# Reading a minibinder's interface with glutamyl-tRNA amidotransferase

On the surface of glutamyl-tRNA amidotransferase lies a mostly helical patch where charged side chains mix with nonpolar ones. A 69-residue minibinder is modelled over this patch, and we follow a ranked series of its variants. All structures and binding outcomes here are computed, and none has been measured.

Target sequence: MSTLKQTLKSDVIAHMKAGNKIALTTVRNVLGEIETREKGGKTPIEFDDAQVTTLLQKEAAKRRETAAIYTEAGEPDRAAAEVSEAEVIEAYLPQPLNAEEAAAIVDRIITGLEAEQGALSMKQMGQAMKPITAEIAGRFDGKAISEMVRKRLQ

Starting binder: SLVGRALAAIDRLAAQGDGVDEREIRATFEANPELVATAQTLIRKLRSAGRLDPAIAEKFERVLGDLAS

In silico complex, binder last:
Amino acid sequence: MSTLKQTLKSDVIAHMKAGNKIALTTVRNVLGEIETREKGGKTPIEFDDAQVTTLLQKEAAKRRETAAIYTEAGEPDRAAAEVSEAEVIEAYLPQPLNAEEAAAIVDRIITGLEAEQGALSMKQMGQAMKPITAEIAGRFDGKAISEMVRKRLQ
Amino acid sequence: SLVGRALAAIDRLAAQGDGVDEREIRATFEANPELVATAQTLIRKLRSAGRLDPAIAEKFERVLGDLAS
Repeated sequence: MSTLKQTLKSDVIAHMKAGNKIALTTVRNVLGEIETREKGGKTPIEFDDAQVTTLLQKEAAKRRETAAIYTEAGEPDRAAAEVSEAEVIEAYLPQPLNAEEAAAIVDRIITGLEAEQGALSMKQMGQAMKPITAEIAGRFDGKAISEMVRKRLQ
Repeated sequence: SLVGRALAAIDRLAAQGDGVDEREIRATFEANPELVATAQTLIRKLRSAGRLDPAIAEKFERVLGDLAS
């Protein structure tokens, strides 16, 4: 079972005990969506953490889109409720890196590679990008990462 | 706004619950044909977001689909 899915299941109980109705309803709803998707094909499957993450991103985006609709309709309380649910879901997603954090990862990984194999140049950019992209995992803009790596390898 | 008017119509009709009359839905949107496309979009989004009962959404989708064709 996905570690993220297990966390969601545990949090249902925690939100129930805390009386947090918005969080409880939200987490139950996304768990229901996961289960529906796990059963929806010809063969039942079990989502891994990446699949759960992708579903959570889509579920948060739906709520933010619905919030925009309610704002346009002149329904600010309904819009705020949708944003609150989106924020509950987004708390389970990896947090974005700022530029300083991304640069630190880039420098650490390149420094480690250089310790193993000697100075890297632009010829090894692809080799450096692989582990950097894997660790950052979409938490920072890919074009900006590439520029940091180029700057570091100059 | 069209979105506000369409939402108000949907809210009023959906307040009747599962028993909402398709004829009343039809009459409402026949009198306000400019709302049909916006209402179709709203129904799909509200249903997908879990904000509208599927049985009620189906009635709206059926009537609005007829009016849009």

In the starting model, the binder's first helix sets V3 against target E72 and A73, and L7 against target Y70 and A73, while D11 forms a salt bridge with target R78. From the binder's third helix, L42 and K45 rest on target I69, K45 also pairs with target E65, and L46 meets target Y70. In the following loop, binder R51 pairs with target E82 and E85, close to the like charge of target R63.

Each trial edits the template, meaning the best binder so far, and is judged against it.

## Trial 1: S48->R and A55->R

What do arginines in the third and fourth helices do?

Prediction: The variant outperforms the start in silico and becomes the template. Binder S48 only grazes target K62, whereas the longer R48 lies along it and forms a salt bridge with target E65. Binder position 55 makes no steady contact before or after, and L42 eases away from target I69. The new bridge is a plausible cause, though neither edit is tested alone.

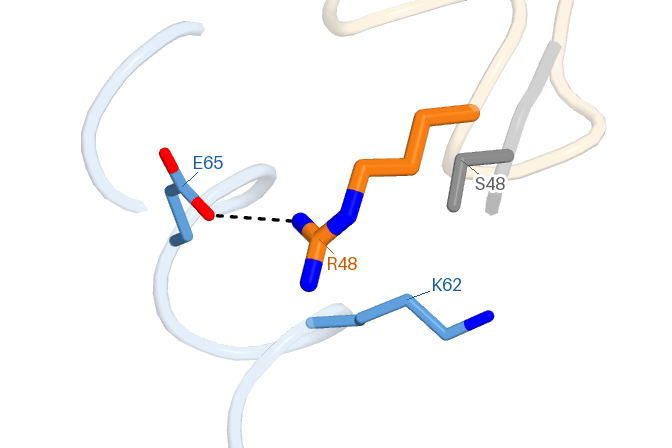
S48->R beside target K62 and E65, with the old side chain gray, the new one orange and target residues blue. Only one of the repeated predictions is pictured each time, with dashes for its possible hydrogen bonds; the description keeps to bonds found in a majority of the models.

## Trial 2: G4->W and A49->I

What happens when two small residues grow?

Prediction: Predicted binding is far weaker. In the template, binder G4 brushes target A73 and binder A49 brushes target T66. The variant cannot be placed reliably, so its contacts are unknown. Bulky tryptophan or branched isoleucine may crowd these close approaches.

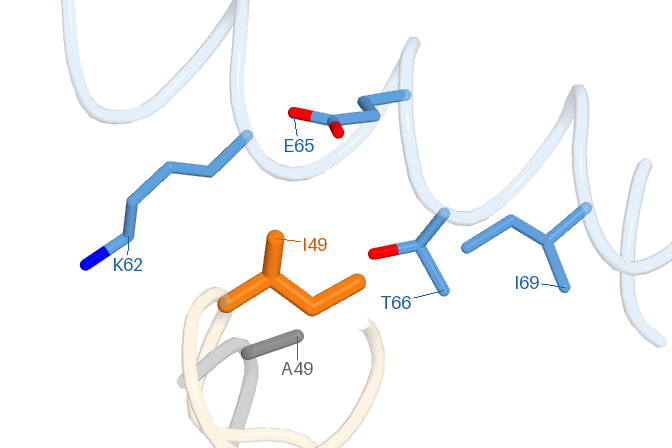
A49->I with target K62, E65, T66 and I69.

## Trial 3: L42->Y and K45->F

How do aromatic rings fare on the third helix?

Prediction: They are predicted to destabilize the complex severely. Binder L42 skims target I69, while K45 leans on it and pairs with target E65. No trustworthy arrangement emerges for the variant. Lysine offers both a hydrocarbon stem and a charged tip, a combination phenylalanine cannot supply.

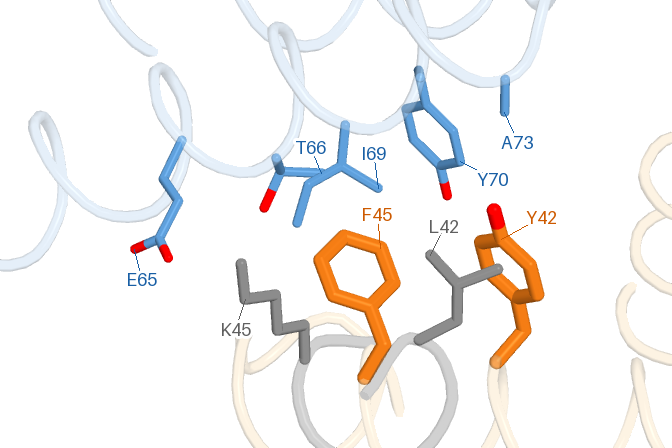
K45->F and L42->Y with target E65, T66, I69, Y70 and A73.

## Trial 4: V3->I and D11->L

What comes of a more hydrophobic first helix?

Prediction: This variant underperforms in silico by a wide margin. Binder V3 contacts target E72 and A73, but I3 keeps only E72. Binder L11 still lies against target R78, without the salt bridge that D11 makes. Losing that charge pair is the likelier cost, and new packing between binder R51 and target E82 does not compensate.

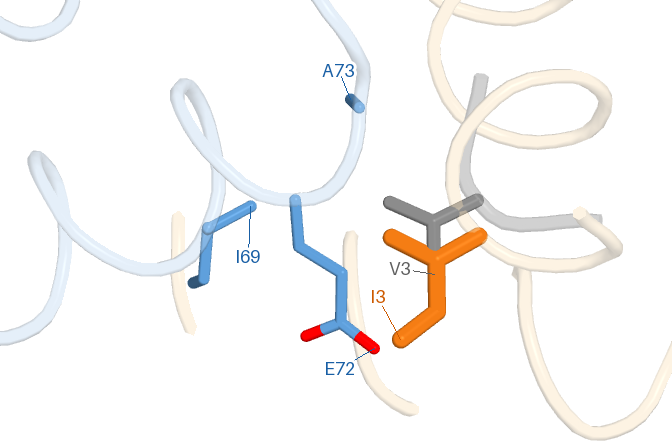
V3->I with target I69, E72 and A73.

## Trial 5: S1->P and V3->P

How does the binder's N-terminus respond to prolines?

Prediction: Binding is predicted to be weaker. Binder position 1 loses its faint touch on target E72, and P3 keeps target A73 but gives up E72. Proline's ring restricts the backbone and may cover this spot less well than valine.

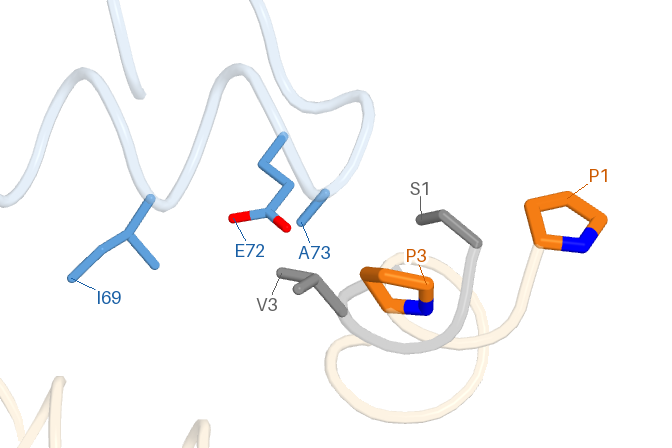
V3->P and S1->P with target I69, E72 and A73.

## Trial 6: G4->N and K45->L

What if glycine becomes polar and lysine becomes nonpolar?

Prediction: Predicted binding is much weaker. The template has binder G4 just reaching target A73, and K45 engaging target E65 and I69. The variant's placement is uncertain. Leucine could in principle cover an isoleucine but cannot pair with a glutamate, and asparagine may need more room than position 4 offers.

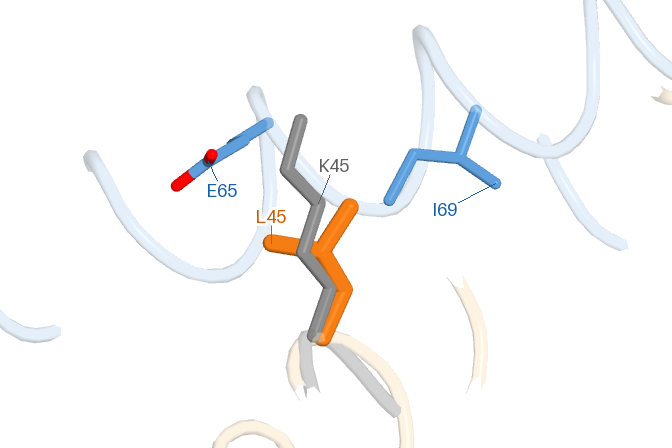
K45->L with target E65 and I69, the variant laid onto the template's pose.

## Trial 7: L13->F and E34->G

What follows from adding a ring to the first helix and a glycine to the third?

Prediction: The pair underperforms in silico. Neither binder position contacts the target steadily, before or after, so contacts do not explain the result. Glycine might loosen its helix, or phenylalanine might disturb the binder's own packing.

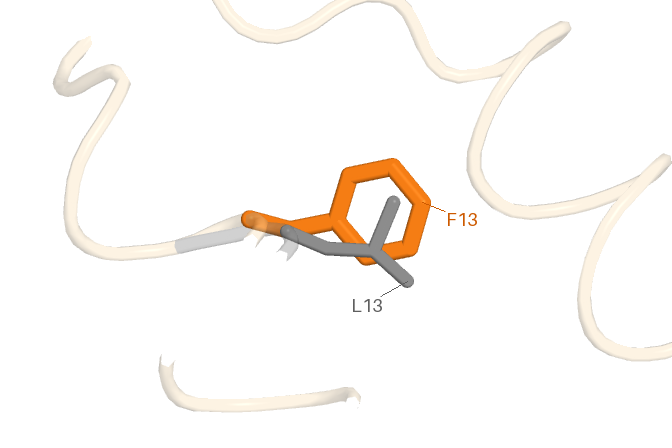
L13->F, with no target residue close enough to be drawn.

## Trial 8: V3->P and G4->A

How does proline fare with alanine beside it?

Prediction: These edits are predicted to destabilize the complex. Binder P3 retains valine's contacts with target E72 and A73, and A4 grazes target A73 as glycine does. The contacts offer no explanation. Since both P3 variants fall behind, a backbone effect seems more plausible than any particular lost contact.

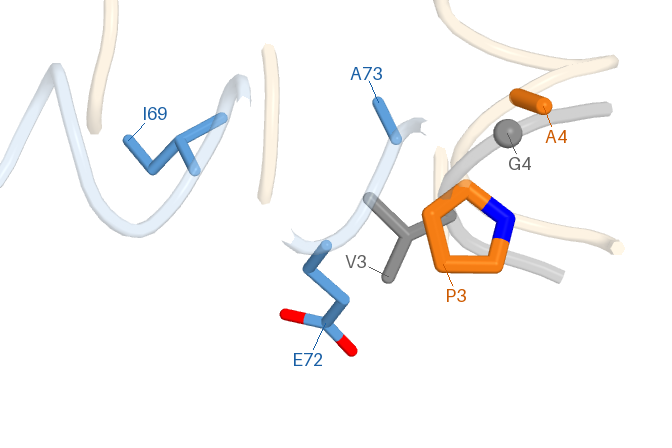
V3->P and G4->A with target I69, E72 and A73.

## Trial 9: K45->F and L46->F

What do adjacent phenylalanines bring?

Prediction: The variant greatly underperforms the template in silico. The edits replace binder K45, which engages target E65 and I69, and binder L46, which rests on target Y70. With no dependable model of the new interface, lost charge and excess bulk both remain possible causes.

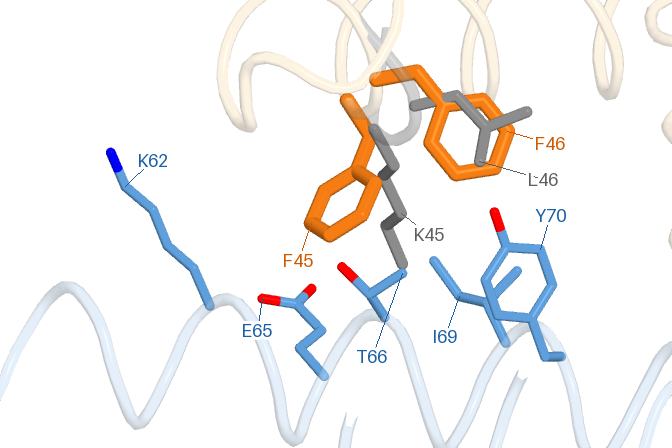
K45->F and L46->F with target K62, E65, T66, I69 and Y70.

## Trial 10: R48->K and R51->E

What if one arginine becomes lysine and another glutamate?

Prediction: A large destabilization of the complex is predicted. In the template, binder R48 bridges to target E65, and R51 to target E82 and E85. The variant finds no convincing position. Glutamate might suit nearby target R63, but it would also face those acidic residues, which probably matters more than the charge-preserving lysine edit.

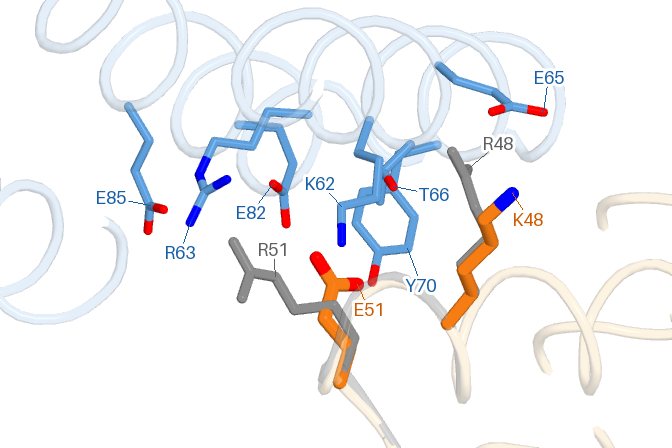
R51->E and R48->K with target K62, R63, E65, T66, Y70, E82 and E85, the variant laid onto the template's pose.

## Trial 11: V3->H and L7->N

How do polar side chains fare on the first helix?

Prediction: Computed binding is far weaker. Binder V3 and L7 together cover target Y70, E72 and A73, and their replacements cannot be located with confidence. Burying polar groups against a ring and a methyl group would likely cost hydrogen bonds to water for little return.

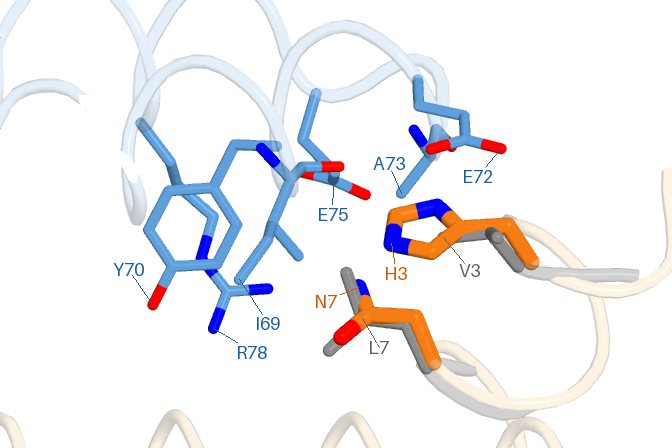
L7->N and V3->H with target I69, Y70, E72, A73, E75 and R78, the variant laid onto the template's pose.

## Trial 12: V3->M and D11->Y

What about longer side chains on that helix?

Prediction: They are predicted to destabilize the complex sharply. Binder V3 fits against target E72 and A73, and D11 pairs with target R78, but the variant's interface is unresolved. As in trial 4, removing the negative charge is a suspect, although position 3 changes both times.

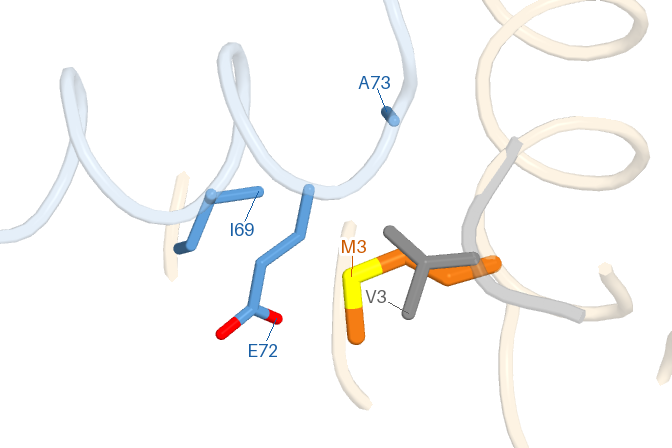
V3->M with target I69, E72 and A73.

## Trial 13: V3->I and K45->N

What happens when valine lengthens and lysine gives way to an amide?

Prediction: In silico, the design underperforms heavily. No reliable model shows what becomes of binder V3's contacts with target E72 and A73. Short, neutral asparagine seems ill suited to replacing binder K45 across target E65 and I69, though I3 may share the blame.

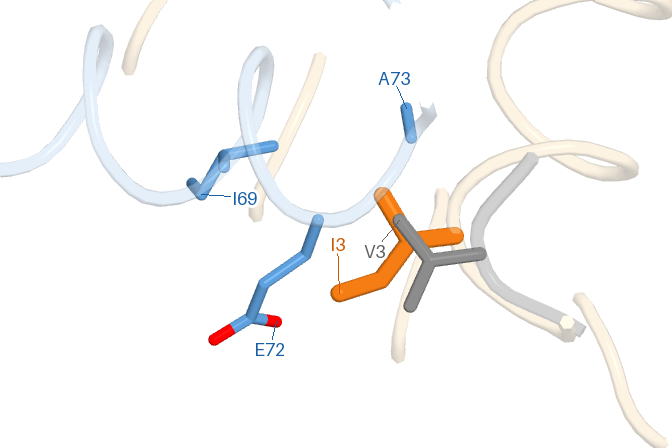
V3->I with target I69, E72 and A73.

## Trial 14: R48->Y and A49->L

How do tyrosine and leucine fare at the end of the third helix?

Prediction: Predicted binding is stronger, and this becomes the template. Binder Y48 loses arginine's salt bridge and only skims target K62 and E65. Binder L49, however, nestles against target K62, E65 and T66, where alanine merely brushes T66. Binder R51 also settles onto target T66, while L46 loses its packing with target Y70. Leucine's cover of the hydrocarbon parts of these polar residues plausibly outweighs the losses.

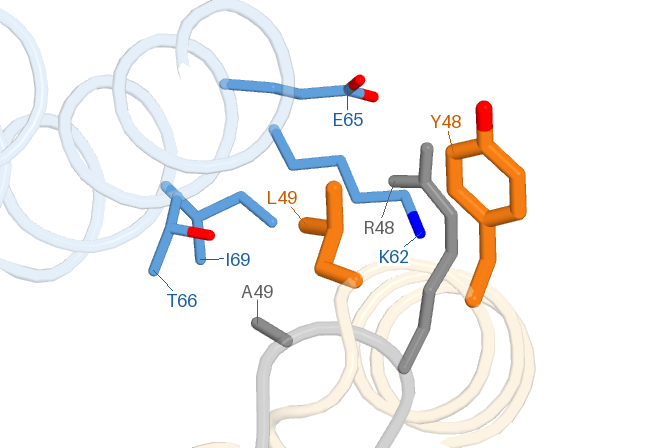
A49->L and R48->Y with target K62, E65, T66 and I69.

## Trial 15: L49->N and R51->Y

What do an amide at the helix end and a ring in the loop do?

Prediction: Much weaker binding is predicted. Binder L49 covers target K62, E65 and T66, while R51 contacts target T66 and pairs with E82. The variant has no well-defined placement, but it probably sacrifices both nonpolar packing and charge attraction.

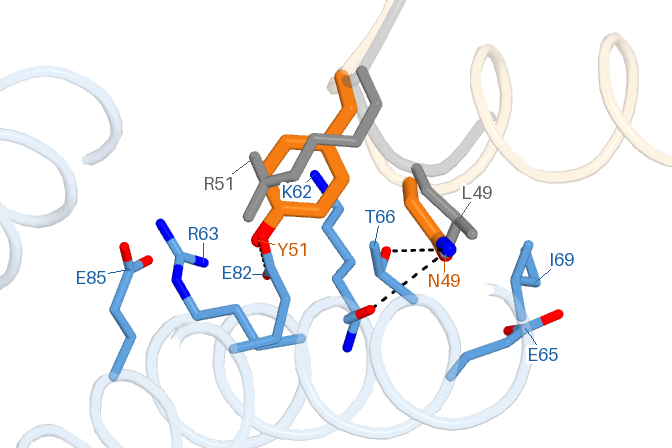
R51->Y and L49->N with target K62, R63, E65, T66, I69, E82 and E85.

## Trial 16: D11->T and K45->Y

What if hydroxyl-bearing residues replace two charged ones?

Prediction: The complex is predicted to be strongly destabilized. In this template, binder D11 pairs with target R78, and K45 rests on target I69 without a salt bridge. The new contacts are uncertain. Threonine cannot reproduce the charge pair, and tyrosine may fit less well than flexible lysine.

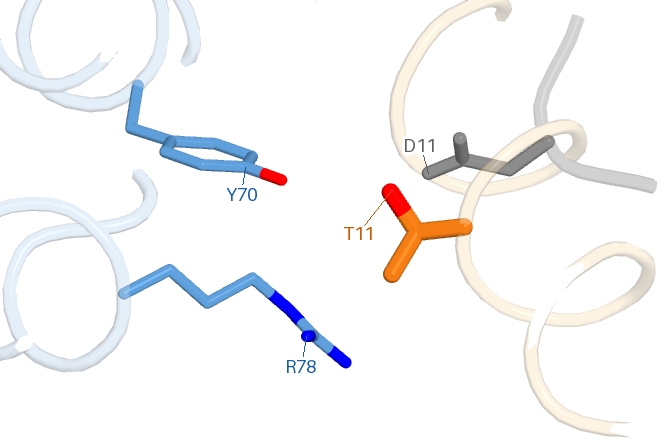
D11->T with target Y70 and R78.

## Trial 17: D18->P and Y48->R

What comes of a loop proline together with arginine at position 48?

Prediction: The edits are predicted to stabilize the complex, and both enter the template. Where binder Y48 lightly touches target K62 and E65, R48 restores the salt bridge to E65, now alongside binder L49. That bridge may explain the gain. Binder position 18 has no steady target contact in either form, though proline could contribute by stiffening its loop.

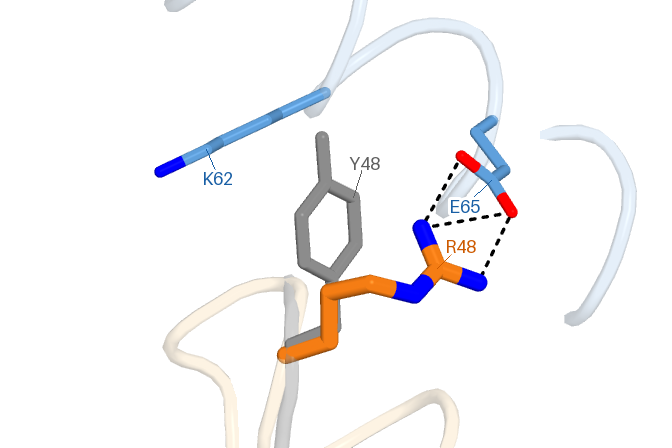
Y48->R with target K62 and E65.

## Trial 18: L42->Q and K45->A

How does the third helix respond to glutamine and alanine?

Prediction: The variant underperforms markedly in silico, falling far behind the template. Binder K45 lies on target I69 and L42 just reaches it, while the variant cannot be positioned reliably. Short alanine and polar glutamine may leave that nonpolar side chain poorly covered.

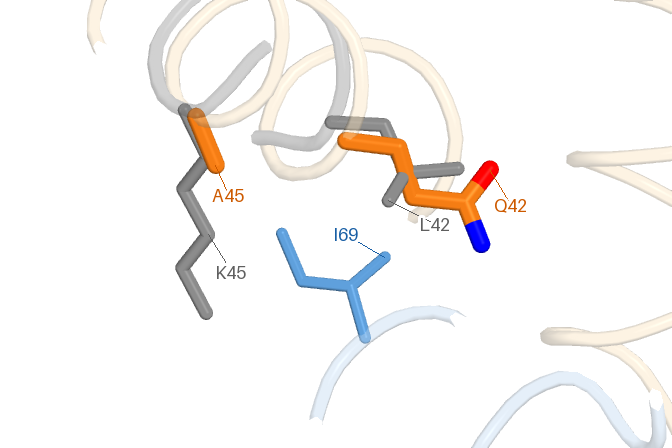
K45->A and L42->Q with target I69.

## What this target wants from a binder

The best design overall comes from trial 17. It carries D18->P, S48->R, A49->L and A55->R, its modelled interface is confident, and its predicted binding is far stronger than the start's.

Final binder: SLVGRALAAIDRLAAQGPGVDEREIRATFEANPELVATAQTLIRKLRRLGRLDPRIAEKFERVLGDLAS

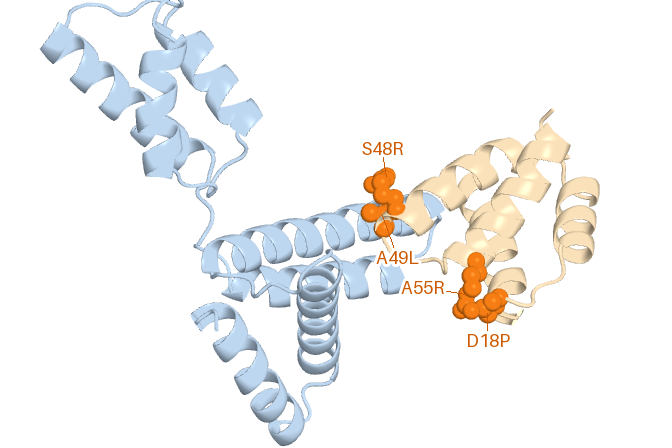
The whole final complex, with the target pale blue, the binder pale orange and side chains that differ from the start as orange spheres.

The predictions favor moderately sized nonpolar side chains for packing: binder V3 against target E72 and A73, L7 against target Y70 and A73, and L49 against target K62, E65 and T66. They also favor lysine at binder position 45. Every variant replacing it ranks far lower, even once its salt bridge is absent, which suggests that its long, flexible stem over target I69 matters.

Around that packing, the predictions favor complementary charges: binder D11 opposite target R78, R48 opposite target E65, and R51 opposite target E82 and E85.

They disfavor removing the charge at binder position 11 or 51, polar residues at 7 or 49, proline at 3, larger residues at 4, and aromatic rings at 42, 45 or 46. Because the edits come in pairs, each single-position preference is an inference. Together they point to snug aliphatic packing bordered by well-matched salt bridges.